Biochemist: The target is Gp29 protein: MFRVDFIDIGASNKNFSKYIKEINHENLYHAVKPYLQSRNIWFTCRDGEGVVFAGFQTVGKFKVIIEI

The starting antibody Fv, numbered sequentially along its heavy (HC) and light (LC) chains, is: VH: QVQLVQSGAEVKKPGASVKVSCKASGYTFKLQLINWVRQATGQGLEWMGWILTGLDHTGYAQKFQGRVTMTRNTSISTAYMELSSLRSEDTAVYYCARLDPGVSEDSLGYWGQGTTVTVSS VL: QSVLTQPPSVSAAPGQKVTISCSGSSSNIGAYYVSWYQQLPGTAPKLLIYDDDDRPSGIPDRFSGSKSGTSATLGITGLQTGDEADYYCGTRDKNNPQAFVFGGGTKLTVL

Structural biologist: All structures and effects on binding here are predicted, not measured.

Biochemist: What does HC L31Q with LC Q98M do?

Structural biologist: HC Leu31 makes a backbone hydrogen bond to target Thr58, and LC Gln98 rests against target Trp42. The pair is computed to be unfavorable. The methionine still meets Trp42, but HC Gln31 only grazes target Thr58 and Lys61. The lost bond may matter, though either substitution could be responsible.

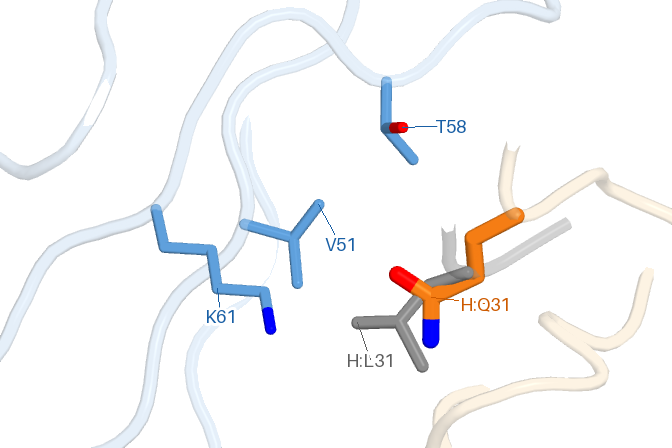
HC L31Q near target Val51, Thr58 and Lys61, with the old side chain gray, the new one orange and target residues blue. Dashes in these pictures mark polar contacts in a single prediction; a bond that most other predictions lack is treated as absent in the text.

Biochemist: And LC Y33W?

Structural biologist: The tyrosine lies against target Arg39. By the model, binding is about as likely as before. Tryptophan keeps that contact, so either ring seems to serve. The starting design remains the parent.

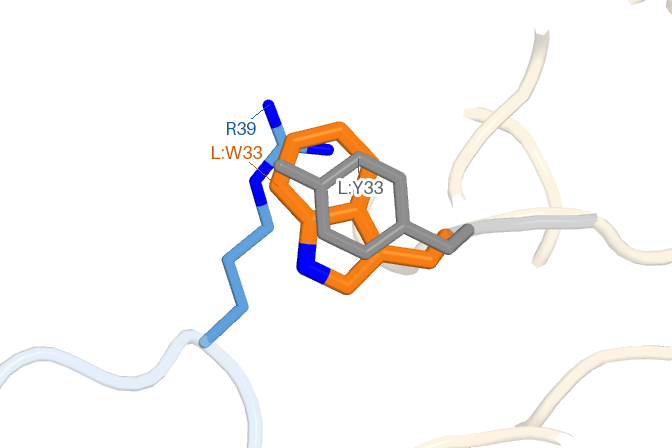
LC Y33W beside target Arg39.

Biochemist: What about HC P101S?

Structural biologist: This CDR-H3 proline just brushes target Gln57. The substitution is computed to be neutral and is not kept. Serine is equally peripheral, which probably explains why.

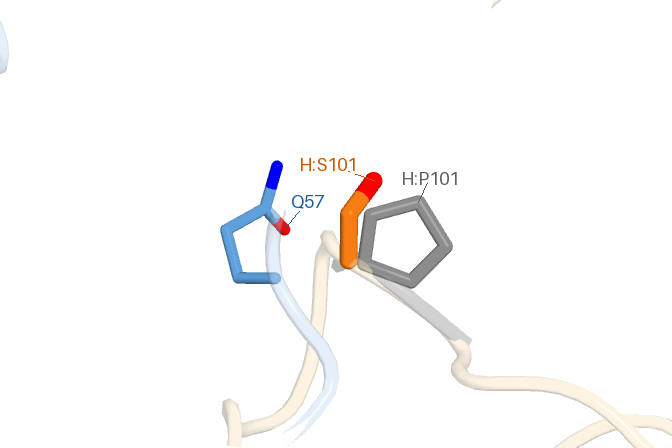
HC P101S near target Gln57.

Biochemist: How does LC Q98F fare?

Structural biologist: The glutamine, in CDR-L3, contacts target Trp42. This design is far less likely to bind, by the model. No reliable pose emerges, so there are no contacts to interpret, though a rigid ring may fit poorly here.

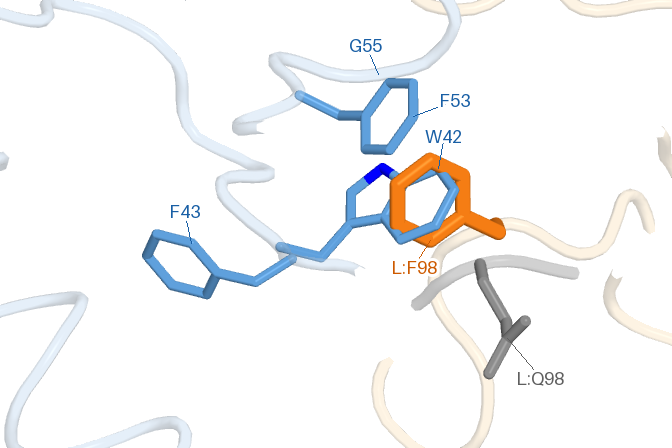
LC Q98F laid onto the parent's pose, with target Trp42, Phe43, Phe53 and Gly55.

Biochemist: What happens with HC L33M plus HC T58E?

Structural biologist: HC Leu33 sits against the target's aromatic cluster of Trp42, Phe53 and Phe56, while HC Thr58 has no consistent partner. The combination is computed to be favorable and becomes the parent. Methionine meets the same three rings, and HC Glu58 forms a salt bridge with target Arg46. HC Trp50 also gains contact with target Phe53, and HC His57 with target Val51. The charge pairing is a plausible cause, but this design cannot separate the substitutions.

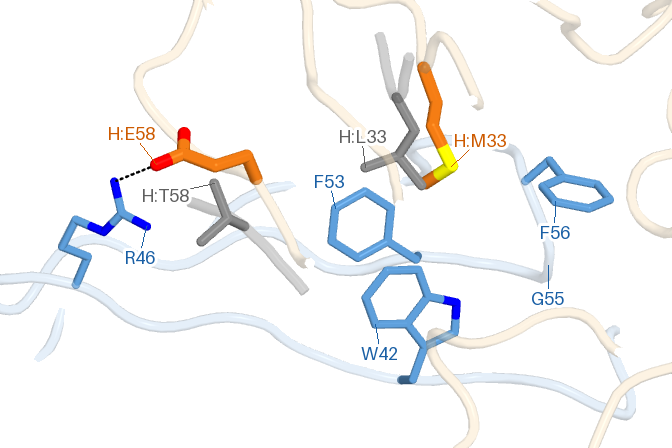
HC L33M and HC T58E with target Trp42, Arg46, Phe53, Gly55 and Phe56.

Biochemist: And LC Y32Q?

Structural biologist: In the parent, this CDR-L1 tyrosine touches target Arg39 and Asn40. The design is more likely to bind, by the model, and is carried forward. Glutamine keeps only the Asn40 contact, while LC Arg92 gains a hydrogen bond to the backbone of target Gly55. A smaller, flexible amide may suit this polar loop better than a bulky ring.

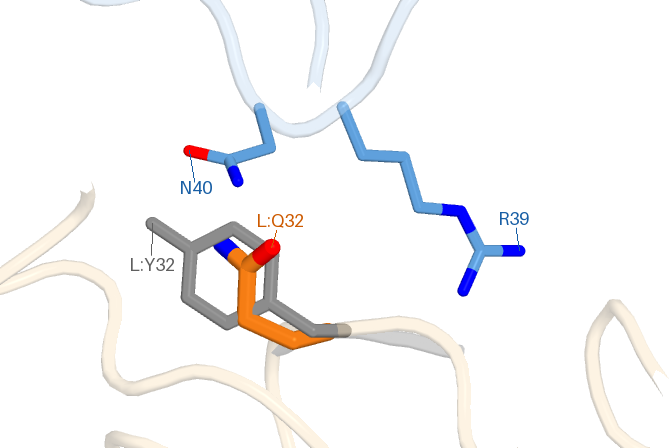
LC Y32Q beside target Arg39 and Asn40.

Biochemist: What if HC M33L puts the leucine back?

Structural biologist: The methionine contacts all three rings of the aromatic cluster. Reverting is computed to make little difference, so methionine stays. Leucine reaches the same rings. Packing is lost at target Val51, Phe53 and Thr58 from other HC residues, while LC contacts with target Arg39 and Asn40 appear. This suggests that HC Glu58 supplies most of the earlier pair's benefit.

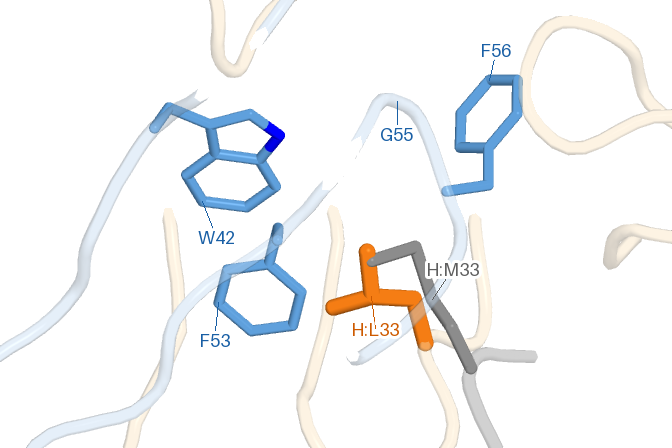
HC M33L with target Trp42, Phe53, Gly55 and Phe56.

Biochemist: What does LC A31K do?

Structural biologist: The alanine scarcely reaches target Arg39. The modelled likelihood of binding holds steady, and the parent is retained. Lysine hardly engages Arg39 either, so the like charges probably stay apart.

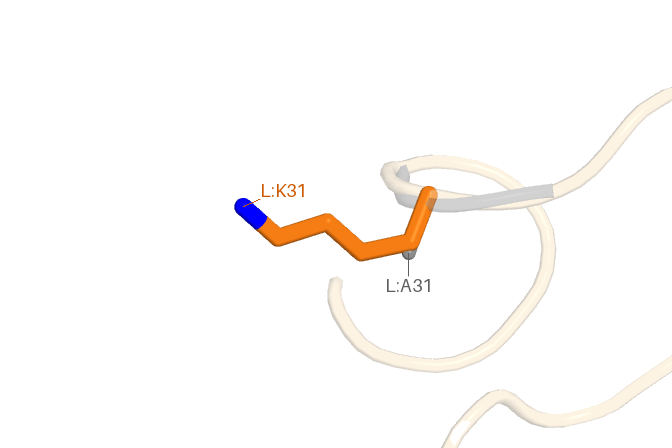
LC A31K, with no target residue close enough to be drawn.

Biochemist: How about HC D56F together with LC R92K?

Structural biologist: HC Asp56 bonds through its backbone to target Arg46. LC Arg92 lies against target Gly55 and Phe56, bonding to the Gly55 backbone. Together the substitutions are computed to be neutral, and neither is kept. The Arg46 bond survives, as a main-chain bond can. Lysine keeps the packing but exchanges the Gly55 bond for a bond and contact with target Asn40, and LC Gln32 bonds to the backbone of target Arg39. These trades may balance.

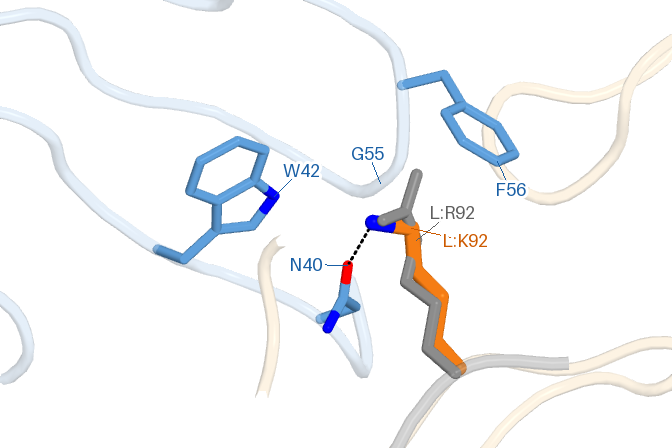
LC R92K with target Asn40, Trp42, Gly55 and Phe56.

Biochemist: And HC D106I?

Structural biologist: This CDR-H3 aspartate lightly skirts target Ser38, Asn40, Gly55 and Phe56. Replacing it is computed to be strongly unfavorable. Isoleucine settles against Gly55, and neighbors gain bonds to Asn40, but HC His57 leaves target Val51 and LC Tyr33 leaves target Arg39. These mixed shifts do not explain so large an effect. Perhaps aspartate supports the loop's shape or suits its polar surroundings.

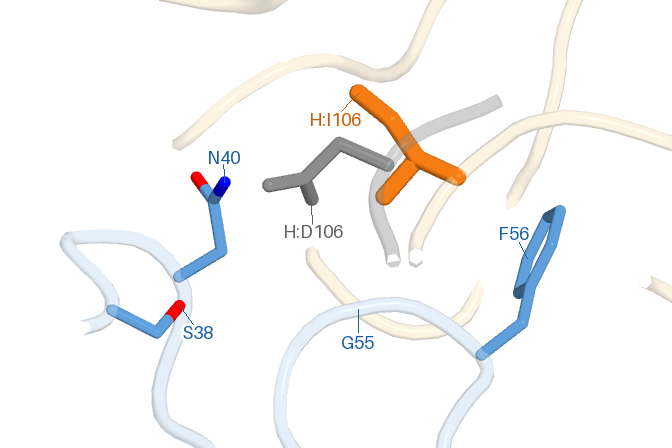
HC D106I with target Ser38, Asn40, Gly55 and Phe56.

Biochemist: What comes of HC M33H?

Structural biologist: Again, methionine faces the aromatic cluster. By the model, histidine makes binding much less likely. It touches the same rings, while LC Arg92 loses its bond to target Gly55. Since leucine and methionine both serve, the site probably prefers a nonpolar, aliphatic side chain to a polar ring.

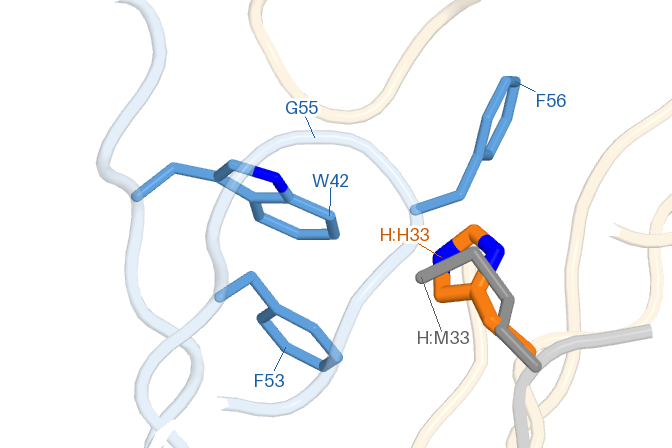
HC M33H with target Trp42, Phe53, Gly55 and Phe56.

Biochemist: And LC R92F?

Structural biologist: The arginine contacts target Gly55 and Phe56 and donates that hydrogen bond. Phenylalanine is computed to be favorable, giving a new parent. It gives up the bond but covers target Asn40 as well as Gly55 and Phe56. A neutral ring may sit beside the aromatic cluster more comfortably than a charge that must shed water.

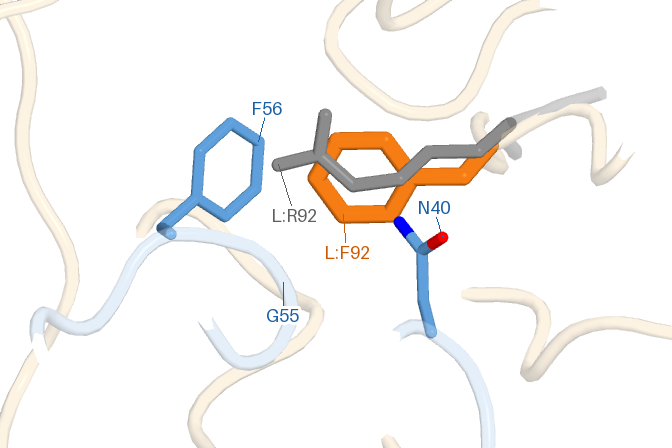
LC R92F with target Asn40, Gly55 and Phe56.

Biochemist: What about HC E105L with LC Q32N?

Structural biologist: HC Glu105 hydrogen-bonds to target Ser38, touches target Ala54 and pairs backbones with target Phe56. LC Gln32 meets target Asn40. This design is less likely to bind, by the model. Leucine keeps the backbone pairing and reaches target Gln57, but loses Ser38 and Ala54. The shorter asparagine only grazes target Arg39 and Asn40, and the parent's salt bridge from LC Asp52 to Arg39 disappears. Lost polar contacts are a likely cause, with neither substitution isolated.

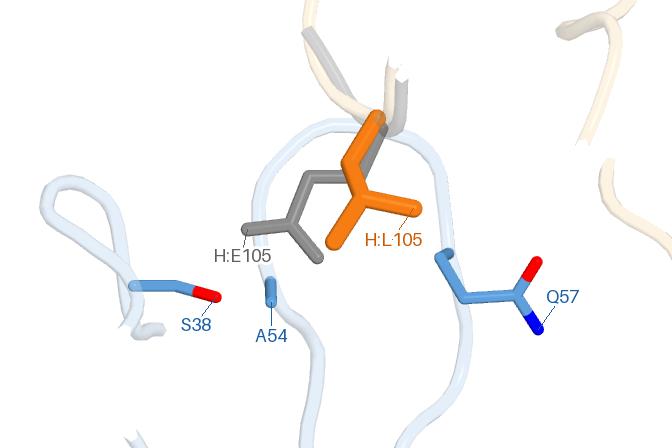
HC E105L with target Ser38, Ala54 and Gln57.

Biochemist: How does LC Q98F behave in this parent?

Structural biologist: The glutamine still rests on target Trp42. The substitution is computed to be unfavorable. Phenylalanine does contact Trp42 here, but LC Asp52 loses its bridge to target Arg39. Two backgrounds now suggest that a ring is hard to accommodate, despite the aromatic neighbor.

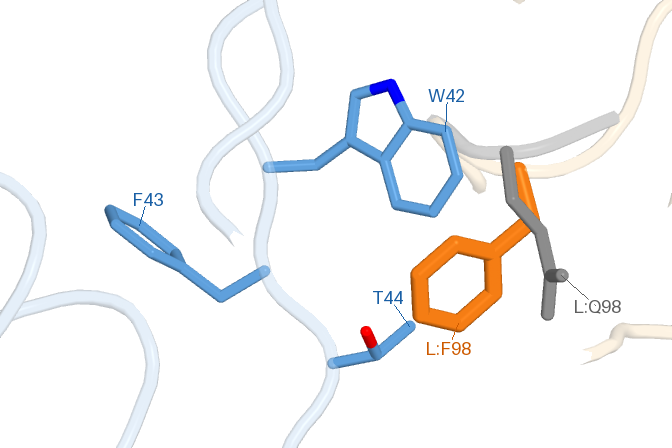
LC Q98F with target Trp42, Phe43 and Thr44.

Biochemist: And HC K30Y?

Structural biologist: The lysine has no lasting target contact. Binding is about equally likely, by the model, so lysine stays. Tyrosine merely brushes target Lys61, and LC Gln32 gains a bond to the backbone of target Arg39. The position seems too peripheral to matter much.

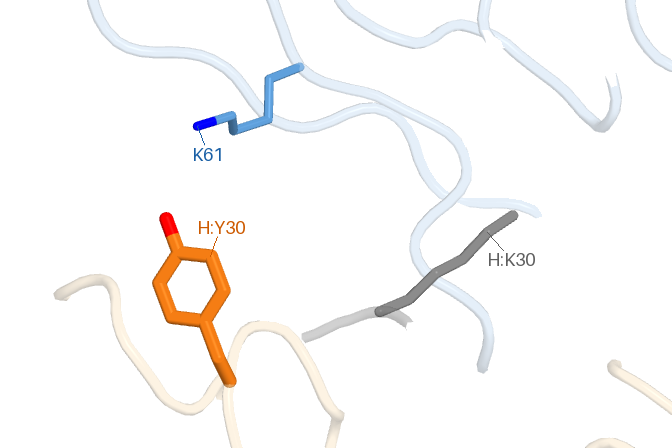
HC K30Y near target Lys61, with the parent laid onto the new pose.

Biochemist: What does HC S107A do?

Structural biologist: The serine makes only glancing contact with target Phe56. The computed effect is neutral, leaving the parent unchanged. Alanine sits similarly, so the hydroxyl appears dispensable.

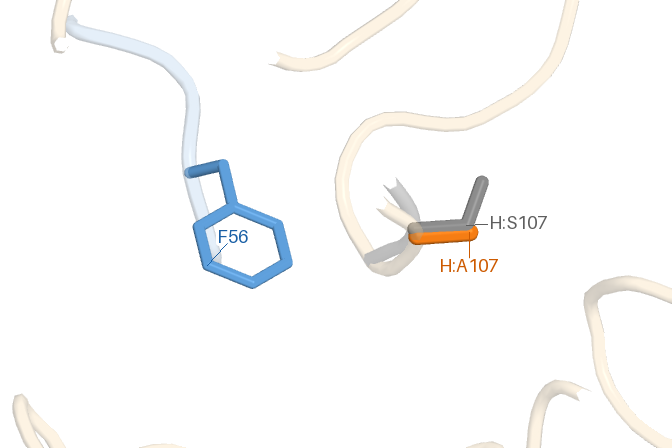
HC S107A near target Phe56.

Biochemist: Which design ranks best overall?

Structural biologist: The one carrying HC L33M, HC T58E, LC Y32Q and LC R92F. By the model, it is far more likely to bind than the starting design, and its interface is confidently predicted. Its sequence is: VH: QVQLVQSGAEVKKPGASVKVSCKASGYTFKLQMINWVRQATGQGLEWMGWILTGLDHEGYAQKFQGRVTMTRNTSISTAYMELSSLRSEDTAVYYCARLDPGVSEDSLGYWGQGTTVTVSS VL: QSVLTQPPSVSAAPGQKVTISCSGSSSNIGAQYVSWYQQLPGTAPKLLIYDDDDRPSGIPDRFSGSKSGTSATLGITGLQTGDEADYYCGTFDKNNPQAFVFGGGTKLTVL

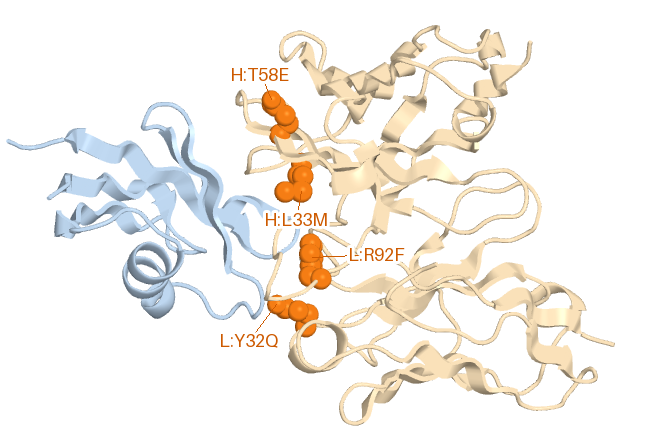
The whole final complex, target pale blue and binder pale orange, with side chains that differ from the start as orange spheres.

Biochemist: So what does this target want from a binder?

Structural biologist: The predictions favor nonpolar cover over target Trp42, Phe53 and Phe56. That means methionine or leucine at HC 33 and phenylalanine at LC 92, alongside HC Trp50, Leu52, Leu99 and Leu108 and LC Phe100, which make contacts but are not varied here.

Around that core they favor polar partners: HC Glu58 for target Arg46, LC Gln32 for target Asn40, and aspartate at HC 106, despite its sparse contacts. Target Arg39 pairs with LC Asp52 and accepts tyrosine or tryptophan at LC 33. HC Leu31 and Glu105 look worth keeping, though that evidence comes from paired substitutions.

They disfavor histidine at HC 33, isoleucine at HC 106 and phenylalanine at LC 98, so added hydrophobic bulk appears to help only in the right place.